# Side-chain choices in a minibinder for a MarR family regulator

The target was a MarR family DNA-binding transcriptional regulator from Reichenbachiella.

Target sequence: MKEELIDDKICKFTDCLEALMMKMQEADNTCVELSKDISKRDFAVLIFVGKNHDVIMRDIAMYLGIPVSTTTGVIDKLVEKGYLKRYHSKEDRRTIKIGLSKFGLDSYNLLQSTLHHMGGAMLAGLSEKEQTELIHLMERVAANLVNYVPTAK

Starting minibinder: DTPEERMEKLARRVGEKVIALAEKIRNNPDASEQERQKLRFLVHQYLPLAEILGDDEAAAEIRAYVADL

Backbone model:
Amino acid sequence: MKEELIDDKICKFTDCLEALMMKMQEADNTCVELSKDISKRDFAVLIFVGKNHDVIMRDIAMYLGIPVSTTTGVIDKLVEKGYLKRYHSKEDRRTIKIGLSKFGLDSYNLLQSTLHHMGGAMLAGLSEKEQTELIHLMERVAANLVNYVPTAK
Amino acid sequence: DTPEERMEKLARRVGEKVIALAEKIRNNPDASEQERQKLRFLVHQYLPLAEILGDDEAAAEIRAYVADL
């Protein structure tokens, strides 16, 4: 009985999550077009580099949970496709940093603008208290998922 | 295709969706507020694309086309 109620909550949660993800995907035309050009992993790198300053290869490798040698190949492809660029550190010119190219920045800003607008629409029907609680709960859920990432190679 | 060419294709497709939805709303005086909000969202996606491409004429045309909706 209690285990069935827990399974029901998990099913309801995943059903809501799938519905939300499908609606967001249908509405975000920039995301649809970029997904034809770059993979989900490449997409995650674009967002990570856009949100962070002074990014080096190790930061991206840690974020993705993959070896630096594999990360180098991912970055090379994104540079070749015109989304990323390499540049020298101001503090240490031997250090190579990864940043957004012009088109990478344009793509990132379009994605963020669309996501911000969708976020506003999703929160609009909620009270301020509900919005605050939802955000806190979502942060906890996201942290749980990060800890879940399989450790198998 | 280059990233520039992909951006141009995106702008064209979103612009076409704006026009199609605007016409649907214009042809249906009972159009819901949800449909009007969907149009506003499409326009919100389109205008930055036109700005990036430097197509001020296309941006002005879309703004004028939906102004009464």

Every statement about binding comes from a prediction of the interface, and neither structures nor outcomes were measured.

## Helix 1 and its neighbours on helix 2

The first variant, P3A/A20P/F41M, was predicted to weaken binding, so the starting design stayed. On binder helix 1, Pro3 had rested against target Phe103, while Ala20 had no lasting contact. On helix 2, Phe41 had touched target Ala27, Thr114, His117 and Met118. The variant could not be placed reliably on the target. A proline within a helix breaks backbone hydrogen bonding, which made A20P a suspect, although its effect was not isolated.

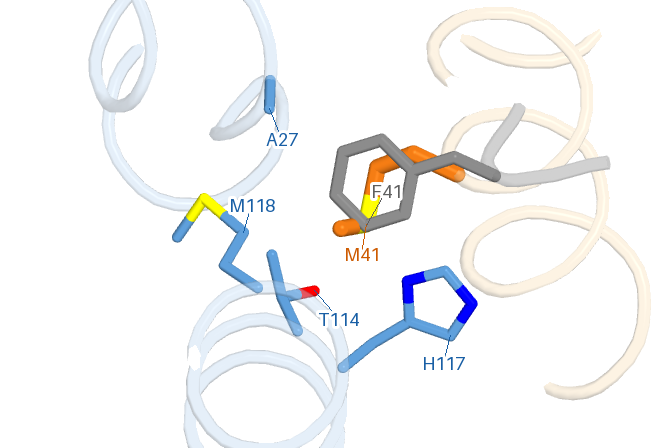
The F41M change, with the old side chain in gray, the new one in orange and target Ala27, Thr114, His117 and Met118 in blue. Dashes in these pictures mark polar contacts in a single prediction; the description keeps to bonds found in a majority of the models.

With V14H, computed binding also went down, and the change was dropped. Val14, on binder helix 1, had lain against target Asn29, and the histidine variant gave no dependable model of the complex. A larger, polar ring may have fitted poorly where a compact nonpolar group had sat.

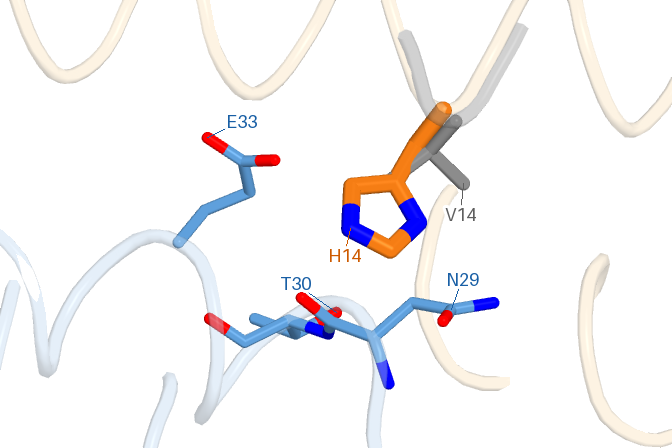
The V14H change beside target Asn29, Thr30 and Glu33.

E4D was predicted to strengthen binding, and this variant became the best design so far. The change kept the negative charge near the start of binder helix 1 and shortened the side chain by one carbon. Neither residue contacted the target consistently, so the contacts did not explain the gain.

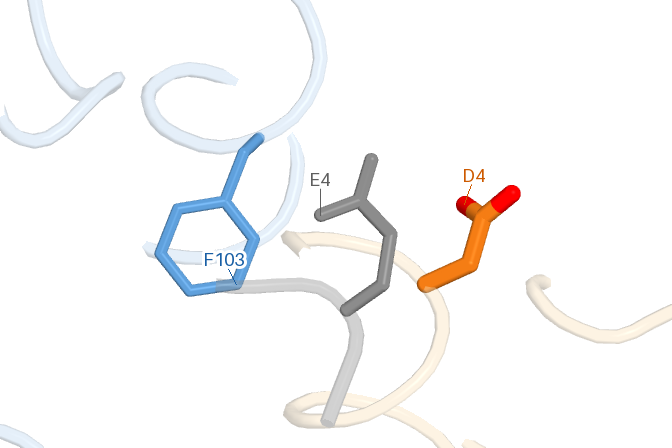
The E4D change, shown with target Phe103.

Adding L10I/P48T/I62M raised computed binding again, and all three changes were carried forward. On helix 1, Leu10 had touched target Asn29, Thr30 and Glu33, whereas Ile10 met Glu33 and the hydrophobic Leu34 and Phe103. On helix 2, Pro48 had only grazed target Leu110 and Ser113; Thr48 settled against both and hydrogen-bonded to the serine. Position 62, on helix 3, made no regular contact either way.

Elsewhere, binder Lys17 gained a salt bridge to target Glu33, while binder Met7 and Val14 left target Leu110 and Asn29, respectively. Better nonpolar packing, the new hydrogen bond and removal of a helical proline could all have contributed.

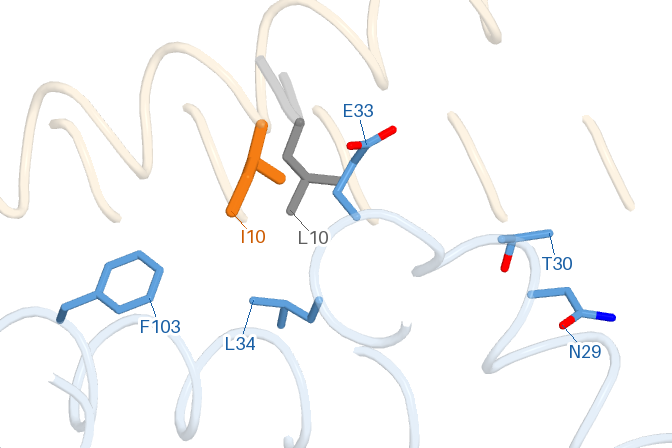
The L10I change among target Asn29, Thr30, Glu33, Leu34 and Phe103.

The variant R13M/K17V/F41Y was predicted to bind far worse and was discarded. Arg13 and Lys17 on helix 1 had both formed salt bridges with target Glu33, and binder Phe41 had by then been touching target Ala27 and His117. No credible bound arrangement emerged. Removing both positive partners of the glutamate was a plausible cause, though the tyrosine's added hydroxyl may also have mattered.

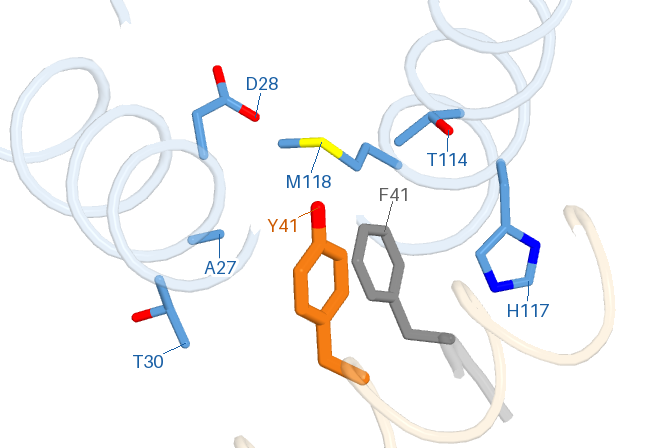
The F41Y change with target Ala27, Asp28, Thr30, Thr114, His117 and Met118.

## Helix 2 and the target surface from Leu110 to Met118

F41M on its own was predicted to strengthen binding and joined the best design so far. Where the phenylalanine had met target Ala27 and His117, methionine lay against Thr114, His117 and Met118. Binder Gln45 also gained contact with target Leu110. A flexible nonpolar chain probably followed this helical surface better than a rigid ring. The same change had been part of the first variant, a reminder that a combination says little about each member, especially on a different background.

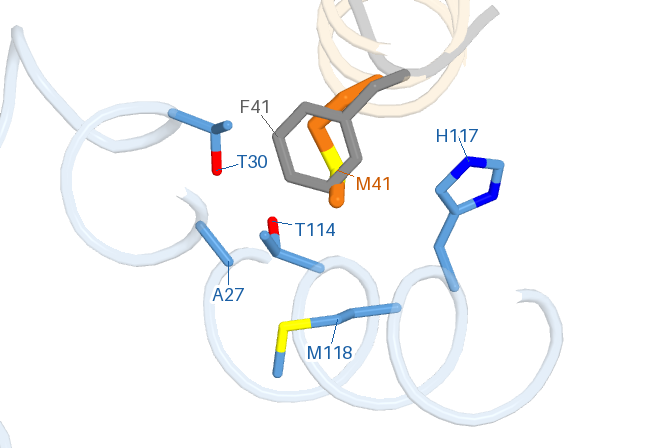
The F41M change with target Ala27, Thr30, Thr114, His117 and Met118.

Computed binding fell with Q45Y, which was not kept. Binder Gln45 had hydrogen-bonded to the backbone of target Thr30 while touching Leu110. Tyrosine retained Leu110 and reached target Cys31, but the hydrogen bond disappeared and binder Met41 came away from target Thr114. The ring's packing apparently did not repay those losses.

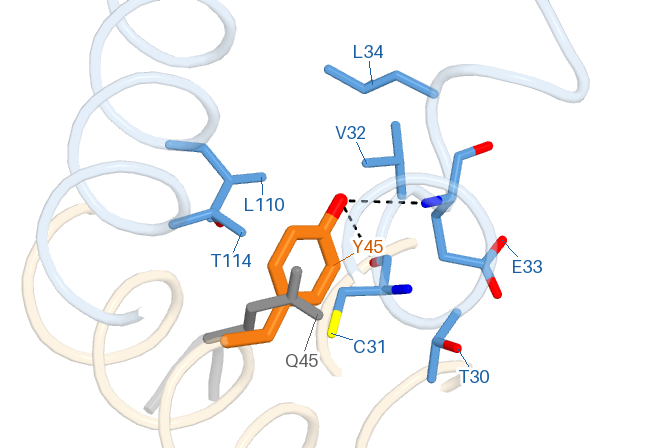
The Q45Y change beside target Thr30 through Leu34, Leu110 and Thr114.

L49R was predicted to weaken binding greatly and was rejected. Leu49 on helix 2 had sat against target Leu110, and with arginine the binder's position became uncertain. Burying a charge against a leucine costs favourable interactions with water, which likely made arginine unsuitable.

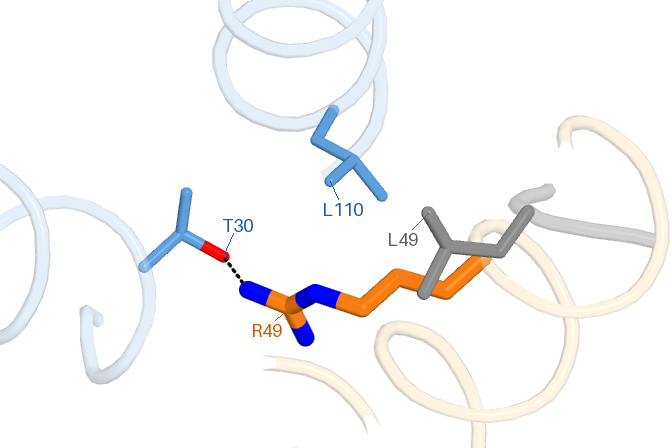
The L49R change near target Thr30 and Leu110.

H44R sent computed binding sharply down, so histidine stayed. Binder His44 had hydrogen-bonded to both the backbone and the side chain of target Ser113 while leaning on His117. Arginine kept only the His117 contact, and binder Met41, a helical turn away, lost its packing against target Thr114, His117 and Met118. The long side chain seemed to disturb its neighbour as well as its own site.

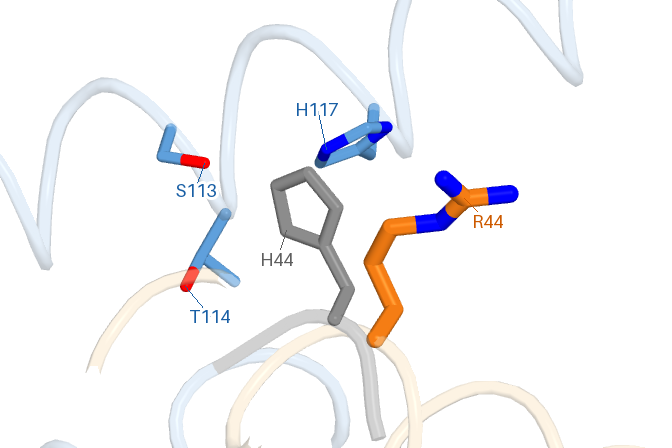
The H44R change facing target Ser113, Thr114 and His117.

At the same position, H44Y gave a variant predicted to bind worse than the best design so far, and it was set aside. Tyrosine preserved the contact with target His117 and a hydrogen bond to the Ser113 side chain, but not the one to its backbone. Binder Met41 traded target Thr114 for Ala27, and binder Gln45 left Thr30 and Leu110 for the Ala27 backbone. Both replacements suggested that histidine's compact ring had the geometry to engage Ser113 without displacing nearby contacts.

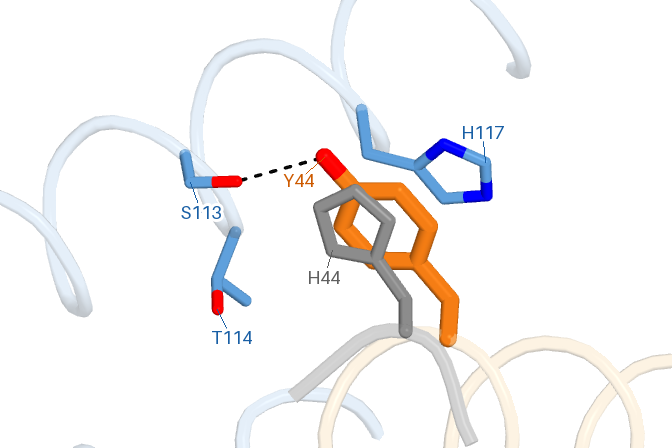
The H44Y change facing target Ser113, Thr114 and His117.

R40S left computed binding essentially unchanged and was not adopted. Binder Arg40 had only brushed target His117; serine formed a hydrogen bond with it, and binder Gln45 picked up target Cys31. A new hydrogen bond may bring little when it merely replaces one with water.

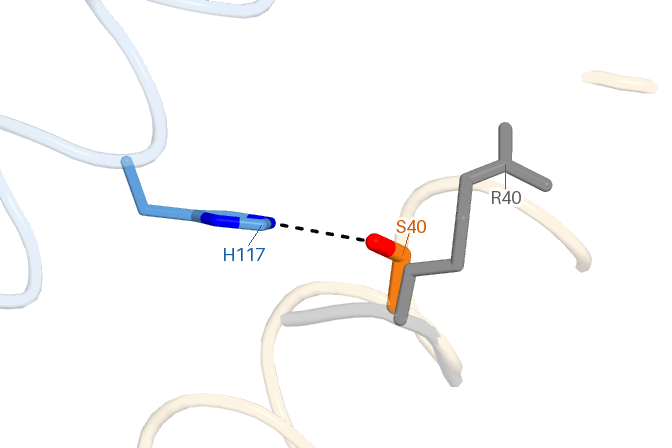
The R40S change next to target His117.

## Helix 1 around target Phe103

The combination D4G/R6A/M7Y was predicted to weaken binding severely and went no further. Binder Asp4 had paired with target Lys102, though it also lay near the like-charged Asp106. Binder Arg6 had made a salt bridge to target Asp37, hydrogen-bonded to the Lys81 backbone and rested on Phe103, while binder Met7 had touched Phe103 and Asp106. The variant yielded no trustworthy complex. Lost charge pairs, a helix loosened by glycine and crowding by tyrosine were all possible causes.

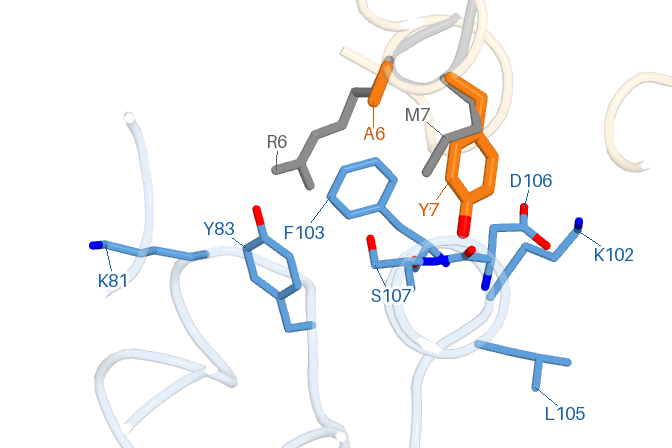
The M7Y and R6A changes, with the variant laid onto the earlier design's pose, near target Lys81, Tyr83, Lys102, Phe103 and Asp106.

Computed binding also dropped steeply with R6W/M7F/I10K, which was discarded. Binder Arg6, Met7 and Ile10 had all gathered around target Phe103, and no reliable placement survived their replacement. Tryptophan could not supply the arginine's salt bridge, phenylalanine was stiffer than methionine, and lysine brought charge to a largely nonpolar contact. Any of these might have been responsible.

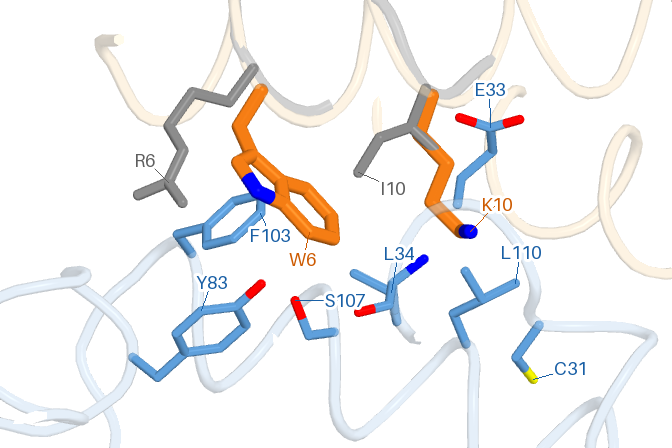
The R6W and I10K changes, with the variant superimposed on the earlier design's pose, near target Glu33, Leu34, Tyr83, Phe103 and Leu110.

## Along the contact face of helix 2

The T48H variant was predicted to bind much worse, so threonine remained. Histidine still touched target Leu110 and Ser113 but lacked the threonine's hydrogen bond to the serine. Helix 1 was affected too: binder Ile10 and Arg13 lost their hold on target Glu33, including the arginine's salt bridge, while binder Val14 met target Leu34. The bulkier ring may have shifted how the whole binder sat.

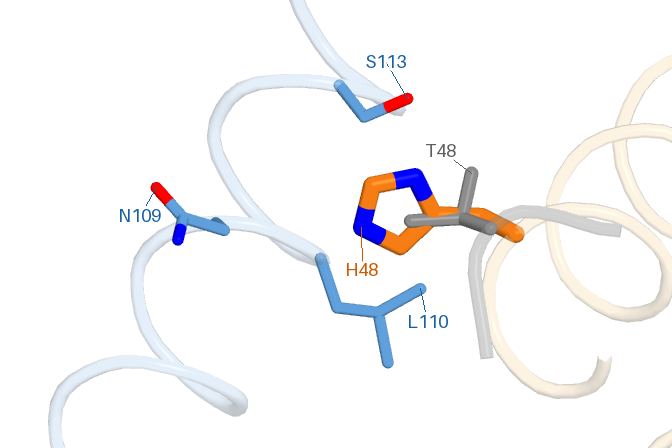
The T48H change beside target Asn109, Leu110 and Ser113.

I52R lowered computed binding and was not retained. Binder Ile52 had lain against target Asp106 and Leu110. Arginine formed a salt bridge with Asp106, but gave up Leu110 and approached the positive target Lys102. Binder Ile10 and Arg13 again parted from target Glu33, with Arg13 turning to Leu34 and Lys36. The new charge pair seemed insufficient to offset the repulsion and lost contacts.

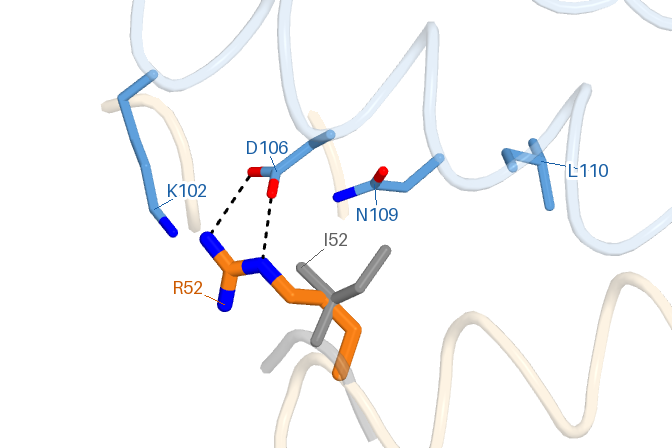
The I52R change among target Lys102, Asp106, Asn109 and Leu110.

Q45S was predicted to weaken binding by a wide margin, and glutamine was kept. Serine hydrogen-bonded to the side chain of target Thr30 instead of its backbone and did not reach Leu110. As with Q45Y, binder Met41 lost target Thr114. Taken together, the two variants suggested that this site needed both the reach and the polar tip of glutamine.

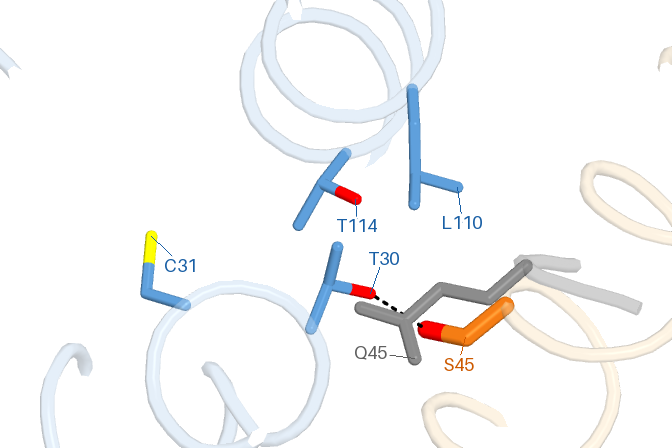
The Q45S change with target Thr30, Cys31, Leu110 and Thr114.

With R40K/M41V/L49E, computed binding fell far below that of the best design so far, and none of the changes was kept. The complex could not be modelled with confidence. Lysine conserved the charge at a position marginal to target His117. Valine, however, was shorter than the methionine that had spanned target Thr114, His117 and Met118, and glutamate put a charge where leucine had met target Leu110. These two were the likelier causes, though neither was tested alone.

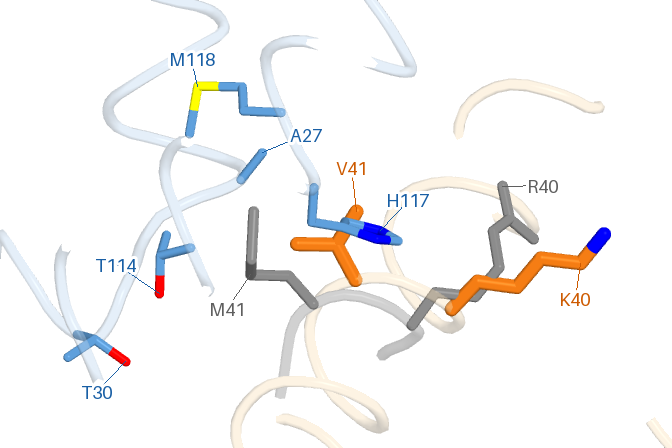
The M41V and R40K changes with target Ala27, Thr30, Thr114, His117 and Met118.

## Contacts at target Phe103 and Leu110

R6F caused a large fall in computed binding and was rejected. Binder Arg6 had linked target Asp37, the Lys81 backbone and Phe103, and without it the binder found no well-defined position. Phenylalanine could in principle pack against another ring, but it offered neither a positive charge nor a side-chain hydrogen-bond donor. Losing this arginine may therefore have been enough to undermine both earlier combinations that replaced it.

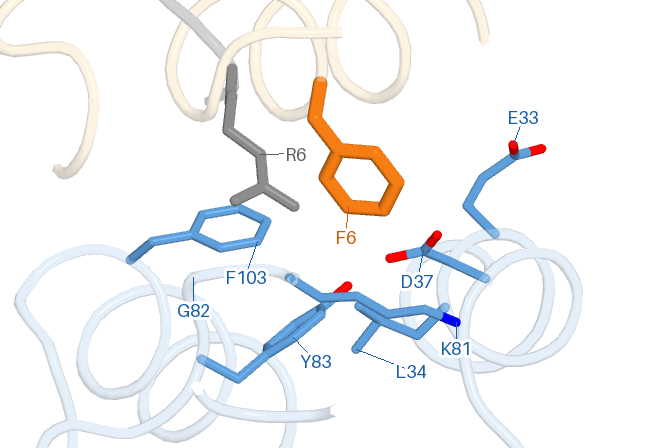
The R6F change among target Glu33, Leu34, Asp37, Lys81, Tyr83 and Phe103.

L49I was predicted to strengthen binding and was carried forward. Binder Ile49 rested against target Leu110 just as leucine had, so the contacts did not account for the difference. Isoleucine branches closer to the backbone and may have fitted more snugly, while preserving the nonpolar character that arginine and glutamate had removed.

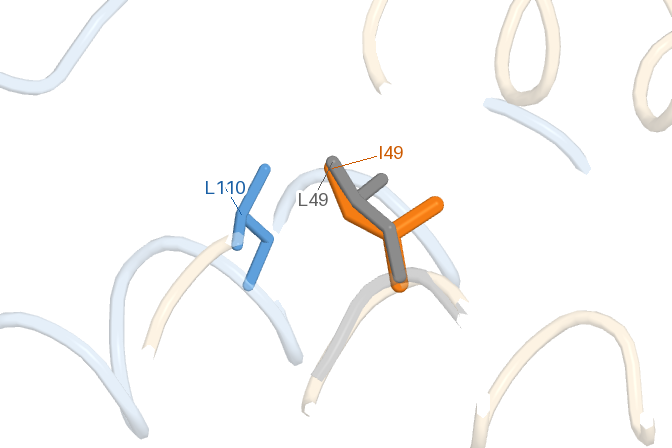
The L49I change against target Leu110.

## The interface as a whole

The best design overall carried E4D/L10I/F41M/P48T/L49I/I62M. It was predicted to bind far better than the starting design, and its interface was modelled with confidence.

Final sequence: DTPDERMEKIARRVGEKVIALAEKIRNNPDASEQERQKLRMLVHQYLTIAEILGDDEAAAEMRAYVADL

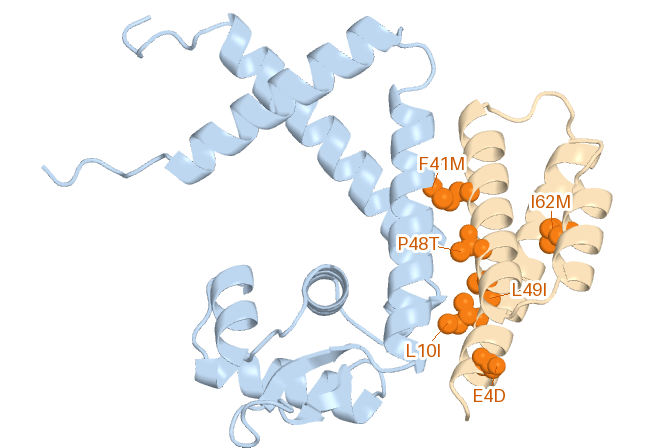
The whole final complex, with the target in pale blue, the binder in pale orange and the side chains that differ from the start as orange spheres.

On binder helix 1, the predictions favoured arginine at position 6, joining target Asp37, the Lys81 backbone and Phe103. Nonpolar binder Met7 and Ile10 completed the packing around Phe103, and positive Arg13 and Lys17 paired with target Glu33, although these four positions were changed only in combinations. Aspartate was preferred to glutamate at position 4, for no evident reason.

On helix 2, they favoured a flexible methionine at 41 against target Thr114, His117 and Met118, with histidine at 44 and a small, hydroxyl-bearing threonine at 48 to hydrogen-bond with target Ser113. Position 45 called for glutamine, which in the final model touched target Cys31 and Leu110 and hydrogen-bonded to Thr114. Branched nonpolar isoleucines suited positions 49 and 52, opposite target Leu110 and Asp106.

The predictions argued against charged side chains facing target Leu110, removal of the binder's Arg6, bulkier residues at positions 14, 44 and 48, and either an aromatic or a very short side chain at 45.